# Design review: a nanobody against an NTF2 fold immunity protein

A phenylalanine on one of the target's strands lay at the centre of this site, touched by both CDR1 and CDR3 of the starting nanobody. The target was an NTF2 fold immunity protein from the Chryseobacterium group. All structures and binding outcomes here were computed, not measured.

Target sequence: MKIYLFFLLIVLSCNKKEEVSKYNYQNLSGQEKSQKAIEIAEEKFNEVYGKETMAKEQPLKAKKINDSVWFVSGTFNSKGFGGVAFGEVDVKNQRVIKYSHGE

Starting nanobody: QVQLVESGGRLVQTGGSLRLSCAASGDTSSIAMVGWFRQAPGKEREFVAAITWNGVATYYADSVAGRFTISRDNAKNTVALQMNSLKPEDTAIYYCAAQPWGRDGRGFRYWGQGTQVTVSS

Folding the sequences together gives this model.
């Protein structure tokens, strides 16, 4: 049962804001922060380098640098000197600080 | 600009150990990652190991995992490759390479001259 299309859009908007505002860095576990770092980095790498390139460098892995920053990198292939995508991700502020890629 | 100079390559016996060193100079603040690559006669250059400049992460090719260790000496702007349990198939020219930060990252942009490692039976 739809309550009202206009009100439904407002409610969906509020729910989206509420879902986005539920991002609480302090409540994330270390594993959740690591996974979030991968997601943030993957979005940026796909944007900059393309999904086809990034598919060849899966999986991405994250390692903690400090309380808010993770290093994320792809998987090196055994044959190439082209490198992989990697970067530093600020998981607290949900942004890629800096990045680079082989090839 | 970054300059890389390898050292330490020599002849060793099978089962032996060897430590390679790579000295970085120039704009070392721009370095994101340093890697070791090798090329045997008649073969394509292949990845061996890499370390992030800040030391957070290391990477190894399957063929050297458990035998080789890459490390960084922050005080000397050097990267080392400790090679243990060496085999004849490890014979190659070993190259140090650096990948800089930034969007223009075209992989390992800076390369050393190479150092020869020969493993005799």
């Amino acid at each position: 049962m739809k309550i009202y299309l206009f009100f439904l859009l407002i409610v969906l908007s509020c729910n989206k804001k509420e879902e986005v505002s539920k991002y609480n860095y302090q409540n994330l576990s270390g594993q959740e922060k690591s996974q979030k770092a991968i997601e943030i980095a993957e979005e940026k790498f796909n944007e900059v380098y393309g999904k086809e390139t990034m598919a060849k460098e899966q999986p991405l892995k994250a390692k903690k640098i400090n309380d808010s920053v993770w290093f994320v990198s792809g998987t090196f292939n055994s044959k190439g000197f082209g490198g992989v995508a990697f970067g530093e991700v600020d998981v607290k502020n949900q942004r890629v600080i800096k990045y680079s890629h082989g090839e | 600009q970054v300059q890389l100079v390898e050292s330490g390559g020599r002849l060793v016996q099978t089962g032996g150990s060897l430590r390679l060193s790579c000295a970085a100079s120039g704009d070392t603040s721009s370095i994101a990652m340093v890697g070791w690559f090798r090329q045997a006669p008649g073969k394509e250059r292949e990845f061996v190991a890499a370390i992030t400049w800040n030391g957070v992460a290391t990477y190894y090719a399957d063929s050297v995992a458990g035998r080789f260790t890459i490390s960084r000496d922050n005080a000397k702007n050097t990267v080392a490759l400790q090679m243990n349990s060496l085999k004849p198939e490890d014979t190659a020219i070993y190259y140090c390479a650096a990948q800089p930060w930034g969007r223009d990252g075209r992989g390992f942009r800076y390369w050393g001259q190479g150092t020869q490692v020969t493993v005799s039976s």

Residues are numbered sequentially along each chain, not by an antibody scheme. The central residue was target Phe86. The binder's CDR2 covered target Lys63, Ile65 and Phe71, while its CDR3 ran along the strand from target Lys98 to His101. Each trial edited the baseline, meaning the best binder design so far.

## The CDR2 face and its partners in CDR1 and CDR3

In trial 1, the A32M and Y59I variant looked like a worse predicted binder than the baseline. Ala32 in CDR1 had rested on target Phe86, while Tyr59 in CDR2 had hydrogen-bonded to target Ser73 and lain against Phe76. Isoleucine cannot make that bond, but the variant could not be placed reliably, and neither edit was isolated.

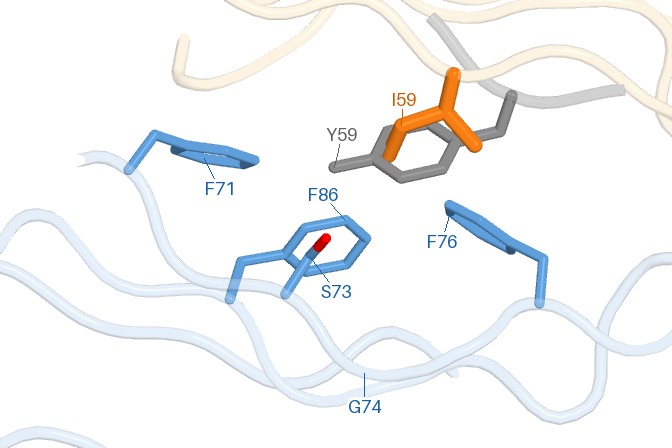
Y59I near target Phe71, Ser73, Phe76 and Phe86, with the old side chain gray, the new one orange and target residues blue. The close-ups each come from a single predicted structure, whose polar contacts are dashed; the description keeps to bonds found in a majority of the models.

Trial 2, V56L with G107H, was predicted to gain a great deal of affinity and became the baseline. Leu56 in CDR2 kept valine's packing on target Ile65 and Phe71, and met Lys63 through a backbone hydrogen bond. His107 in CDR3 gave up glycine's backbone bond to target His101 and only grazed Glu103. The pose shifted, bringing binder Thr52 onto target Phe86 and drawing binder Tyr59 off target Ser73.

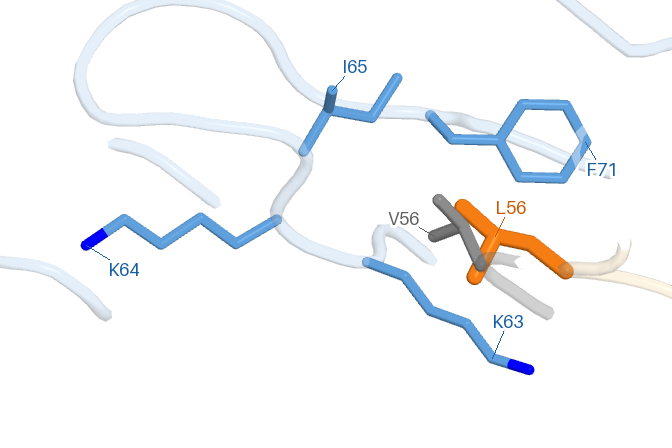
V56L beside target Lys63, Ile65 and Phe71.

With N54Y in trial 3, the modelled interaction was greatly weakened. Asn54 in CDR2 had sat against target Phe71, and tyrosine left no dependable pose. Its ring may have been too large for the space.

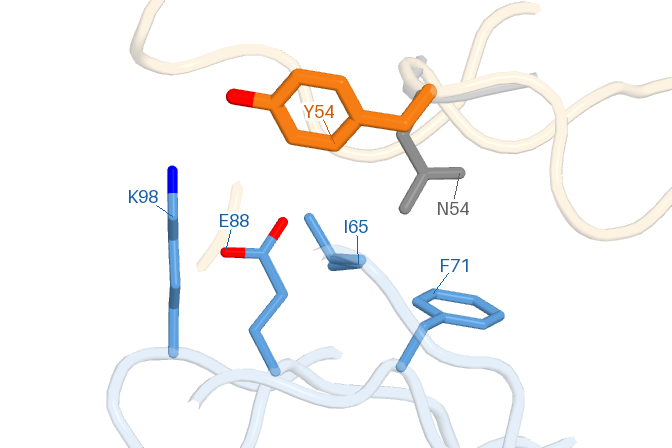
N54Y near target Ile65, Phe71, Glu88 and Lys98.

Taken alone, N54F in trial 4 was expected to bind far less tightly than the baseline. Again no reliable pose emerged, suggesting that the trouble beside target Phe71 went beyond tyrosine's hydroxyl.

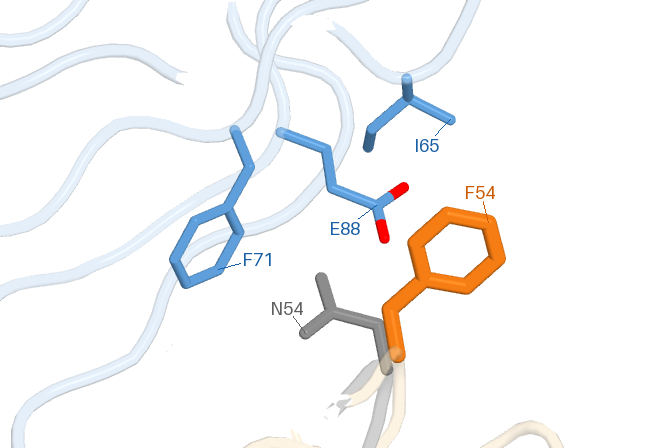
N54F near target Ile65, Phe71 and Glu88.

Trial 5, L56G with H107Y, looked like a far worse binder in the model. Without a side chain, binder position 56 left target Ile65 and only brushed Lys63 and Phe71. Tyr107, like histidine, hardly reached target Glu103. Lost hydrophobic packing was a plausible cause, though the edits were not separated.

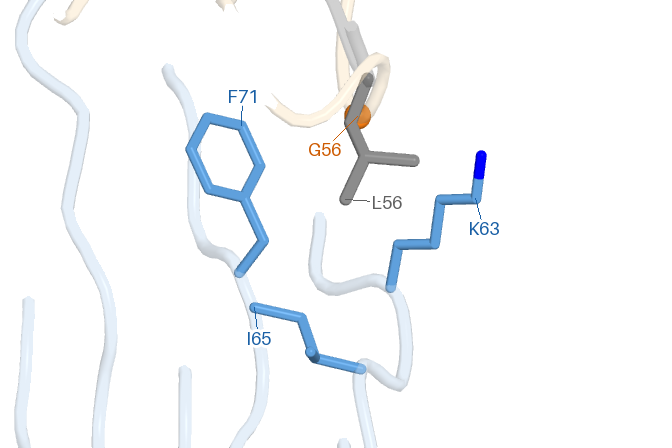
L56G beside target Lys63, Ile65 and Phe71.

## Target Phe86 and the surrounding binder loops

M33L, in trial 6, was predicted to gain affinity and joined the baseline. Both side chains packed from CDR1 onto target Phe86, and binder Asn54 regained a hydrogen bond to target Glu88 seen in the starting design. Branched and less flexible than methionine, leucine may have fitted the ring better.

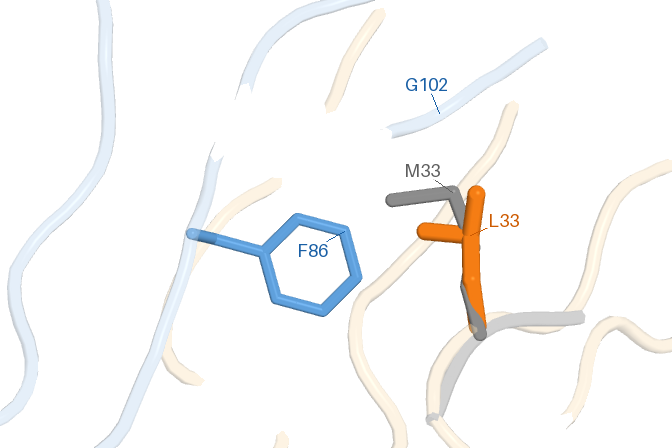
M33L beside target Phe86 and Gly102.

With L33F, G102W and R103V in trial 7, the computed interaction was weakened. Phe33 kept target Phe86 and added target Gly102. In CDR3, Trp102 retained the backbone bond to target Tyr99 and packed against it and Tyr49, but Val103 lost arginine's contact with target Val48. CDR2 also shed contacts with target Ile65, Phe71 and Glu88, which may have outweighed the new aromatic packing.

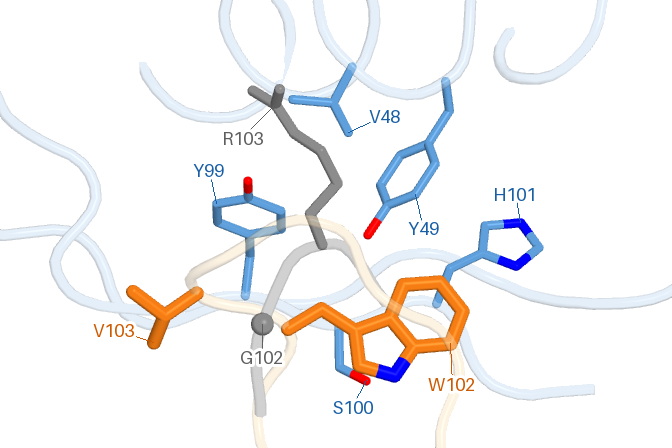
G102W and R103V near target Val48, Tyr49 and Tyr99.

Trial 8 combined the reversions L56V and H107G and was expected to bind far less tightly. Leu56 had covered target Ile65 and Phe71, and His107 had skimmed target Glu103. With both gone, the model found no trustworthy pose, even with Leu33 in place.

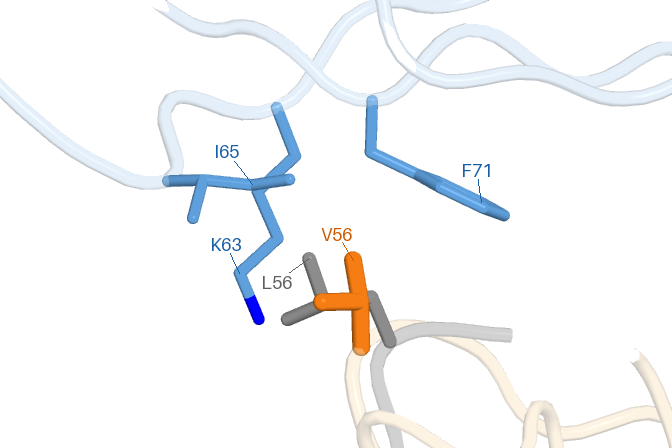
L56V beside target Lys63, Ile65 and Phe71.

In trial 9, H107G alone looked like a far worse predicted binder. Both residues made only glancing contact with target Glu103, so direct contacts did not explain the loss. Binder Arg106 left target His101 and CDR2 contacts thinned, hinting that histidine influenced how the nanobody sat.

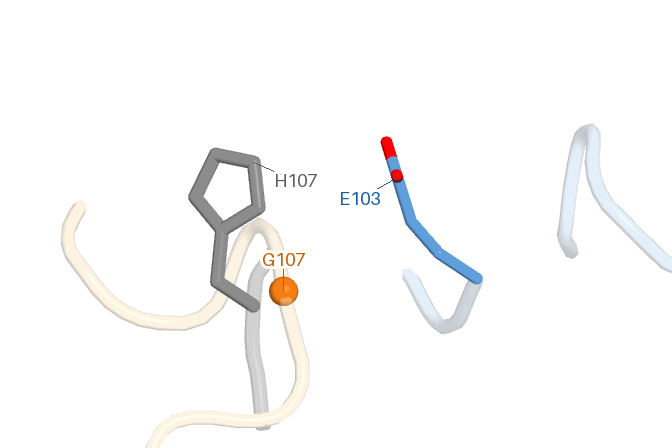
H107G beside target Glu103.

Trial 10, with L33W, A57T and H107T, was predicted to lose much affinity. Trp33 reached target Phe81 as well as Phe86, and Thr107 packed against target Glu103, but Thr57 in CDR2 loosened alanine's contact with target Phe71. Binder Thr52 and Asn54 also lost contacts, so the added bulk may have displaced CDR2.

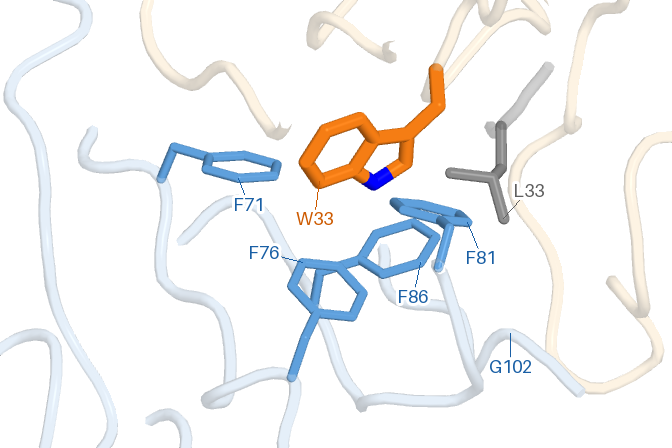
L33W among target Phe71, Phe76, Phe81 and Phe86.

## The Phe71 patch and the strand beside CDR3

With N54L in trial 11, the modelled interaction was weakened. Asparagine had packed on target Phe71 and bonded to Glu88, whereas leucine merely brushed target Ile65 and Glu88. Together with the aromatic replacements, this suggested a position suited to a small polar side chain.

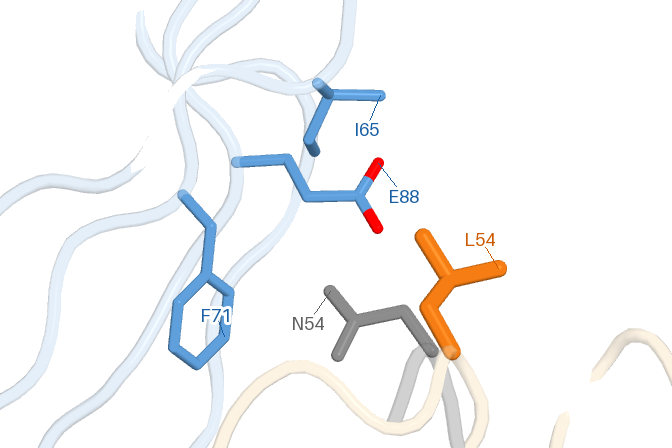
N54L near target Ile65, Phe71 and Glu88.

Trial 12, L56A with R103M, was expected to bind far less tightly. Ala56 kept target Phe71 but lost Ile65 and the backbone bond to Lys63. Met103 held target Val48 and added Tyr99. The shortened CDR2 side chain seemed the likelier cause, though it was not tested alone.

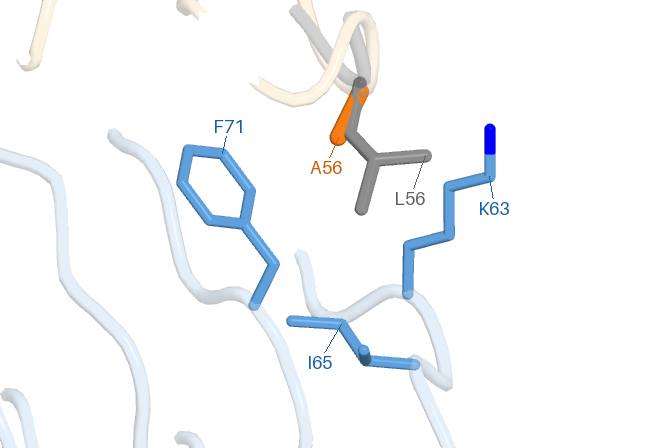
L56A beside target Lys63, Ile65 and Phe71.

Trial 13, with L33V, R103K and F108Y, looked like a worse binder in the model. Val33 still met target Phe86, and Tyr108 in CDR3 kept phenylalanine's packing and backbone bond with target Glu103. Lys103 traded packing on target Val48 for faint contact with it and Tyr99. No single edit could be blamed.

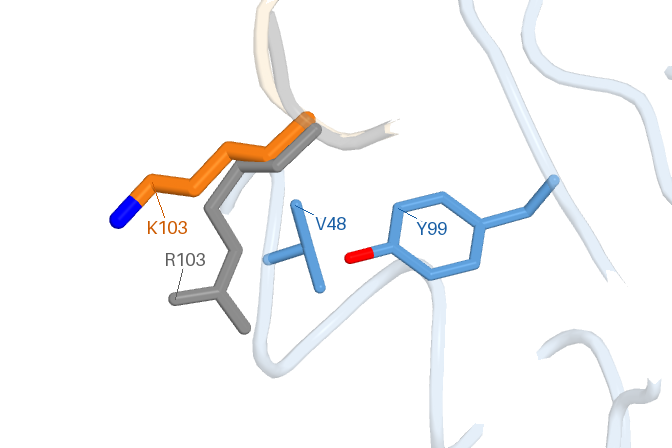
R103K near target Val48 and Tyr99.

Trial 14 made Q99T, P100T and G105K in CDR3 and was predicted to keep roughly the baseline's affinity, so the baseline stood. Thr99 lost glutamine's bonds to the backbone of target His101 and Glu103. Thr100 preserved a backbone bond to target Ser100, while Lys105 lost glycine's bond to that residue. The contacts did not explain this tolerance.

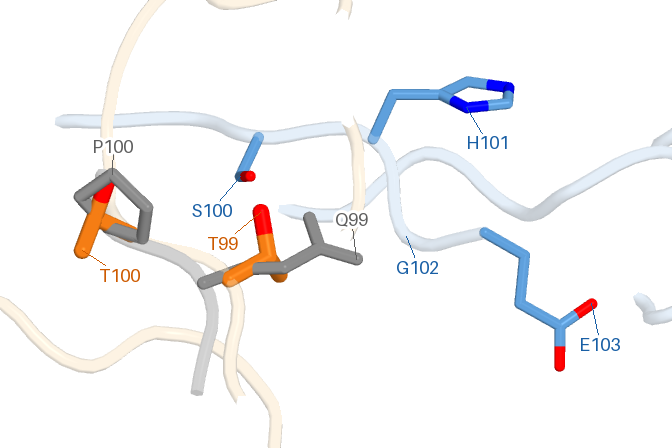
Q99T and P100T along target Ser100, His101, Gly102 and Glu103.

With L56R in trial 15, the computed interaction was greatly weakened. Arginine reproduced leucine's contacts with target Lys63, Ile65 and Phe71, so contacts alone gave no explanation. A positive charge on a hydrophobic patch beside a lysine was plausibly costly.

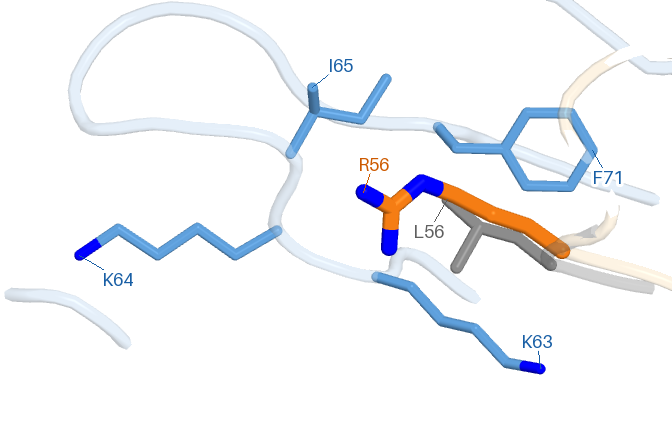
L56R beside target Lys63, Lys64, Ile65 and Phe71.

## The aromatic centre and its rim

Trial 16, L33A with L56V, was expected to bind far less tightly. Ala33 scarcely reached target Phe86, and Val56 lost target Ile65 and the backbone bond to Lys63. Shortening both leucines probably left both hydrophobic surfaces poorly covered.

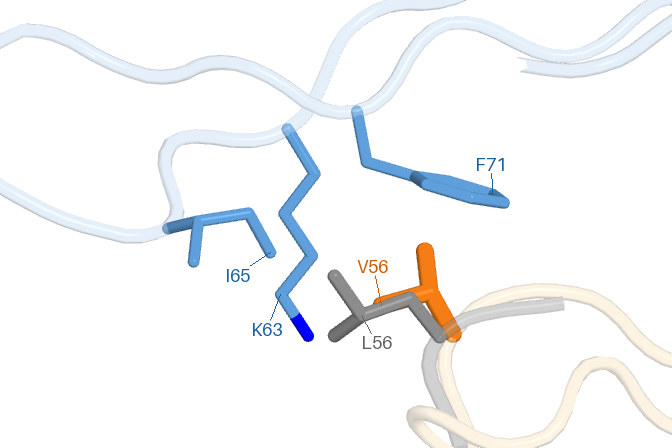
L56V near target Lys63, Ile65 and Phe71.

In trial 17, L33H looked like a far worse predicted binder. Histidine still lay against target Phe86, but binder Asn54, Ala57 and Gln99 lost contacts. A polar ring probably suited this nonpolar surface less well than leucine.

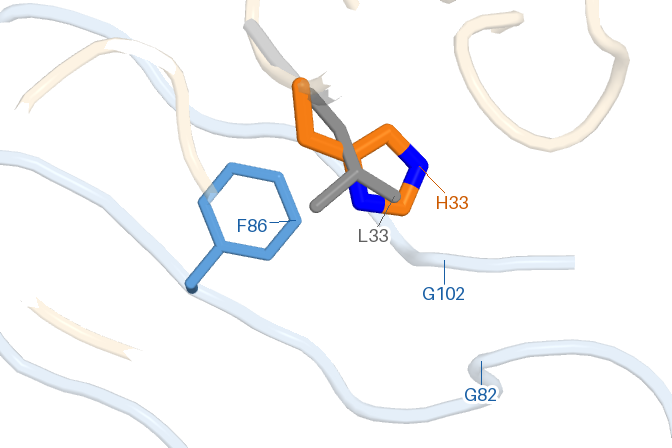
L33H near target Gly82, Phe86 and Gly102.

S29L, in trial 18, was predicted to leave affinity about the same and was not carried forward. Neither side chain at this CDR1 position engaged the target steadily. The bond from binder Asn54 to target Glu88 disappeared, suggesting that it was not essential.

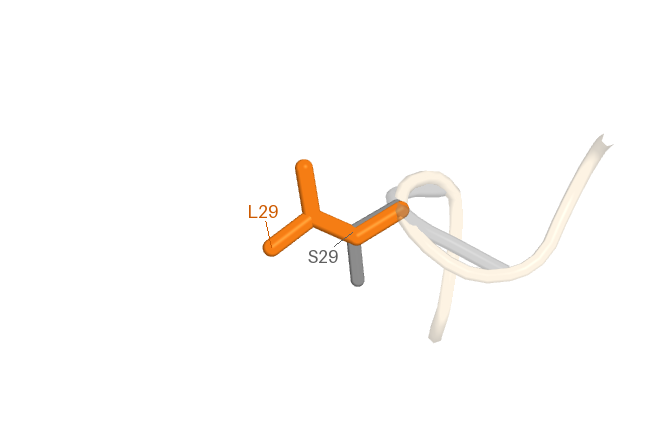
S29L, with no target residue close enough to draw.

With A57G, R103P and F108Y in trial 19, the modelled interaction was strengthened, and all three edits were kept. Gly57 eased off target Phe71, Pro103 packed on target Tyr99 where arginine had met Val48, and Tyr108 held the contacts with target Glu103. Binder Tyr59 regained its bond to target Ser73, while binder Asn54 left target Phe71. Proline may have stiffened CDR3 usefully, but the gain could only be credited to the set.

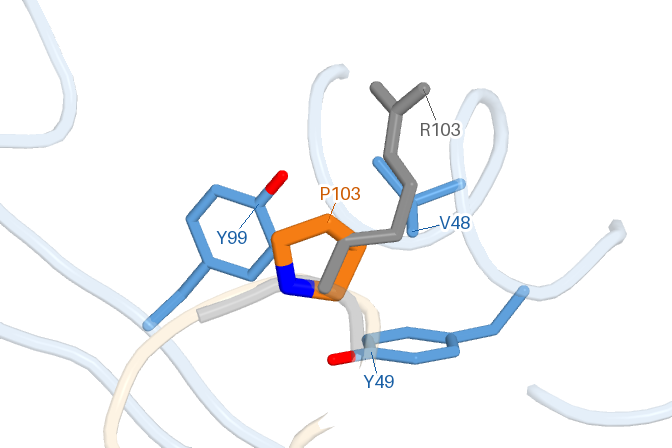
R103P near target Val48, Tyr49 and Tyr99.

## The whole interface

The best design carried M33L, V56L, A57G, R103P, G107H and F108Y. It was predicted to bind far better than the start, with a confidently modelled interface.

Final nanobody: QVQLVESGGRLVQTGGSLRLSCAASGDTSSIALVGWFRQAPGKEREFVAAITWNGLGTYYADSVAGRFTISRDNAKNTVALQMNSLKPEDTAIYYCAAQPWGPDGRHYRYWGQGTQVTVSS

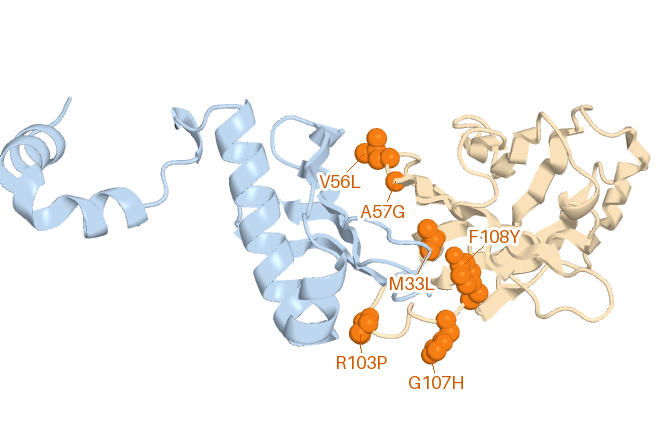
The final complex, with the target pale blue, the binder pale orange and side chains that differ from the start as orange spheres.

The predictions favored medium-sized aliphatic side chains on the target's hydrophobic surfaces: binder Leu33 on target Phe86, and binder Leu56 on target Ile65 and Phe71. They also favored small, polar Asn54 near target Glu88, and His107 over glycine despite its slight direct contact. Binder Tyr59 bonded to target Ser73, though it was never tested alone. CDR3 held target Tyr99, Ser100 and Glu103 through backbone hydrogen bonds, with the unedited Trp101 covering target Phe86, Lys98 and Tyr99. Binder Gly57, Pro103 and Tyr108 were favored as a group.

On the binder, the predictions argued against larger hydrophobic residues at 54, arginine at 56, histidine at 33 and glycine at 107. Combinations that shrank Leu56, or swapped Leu33 for something smaller or aromatic, also fared worse. Overall, they favored a close fit that kept CDR2 seated over extra contacts gained through bulk.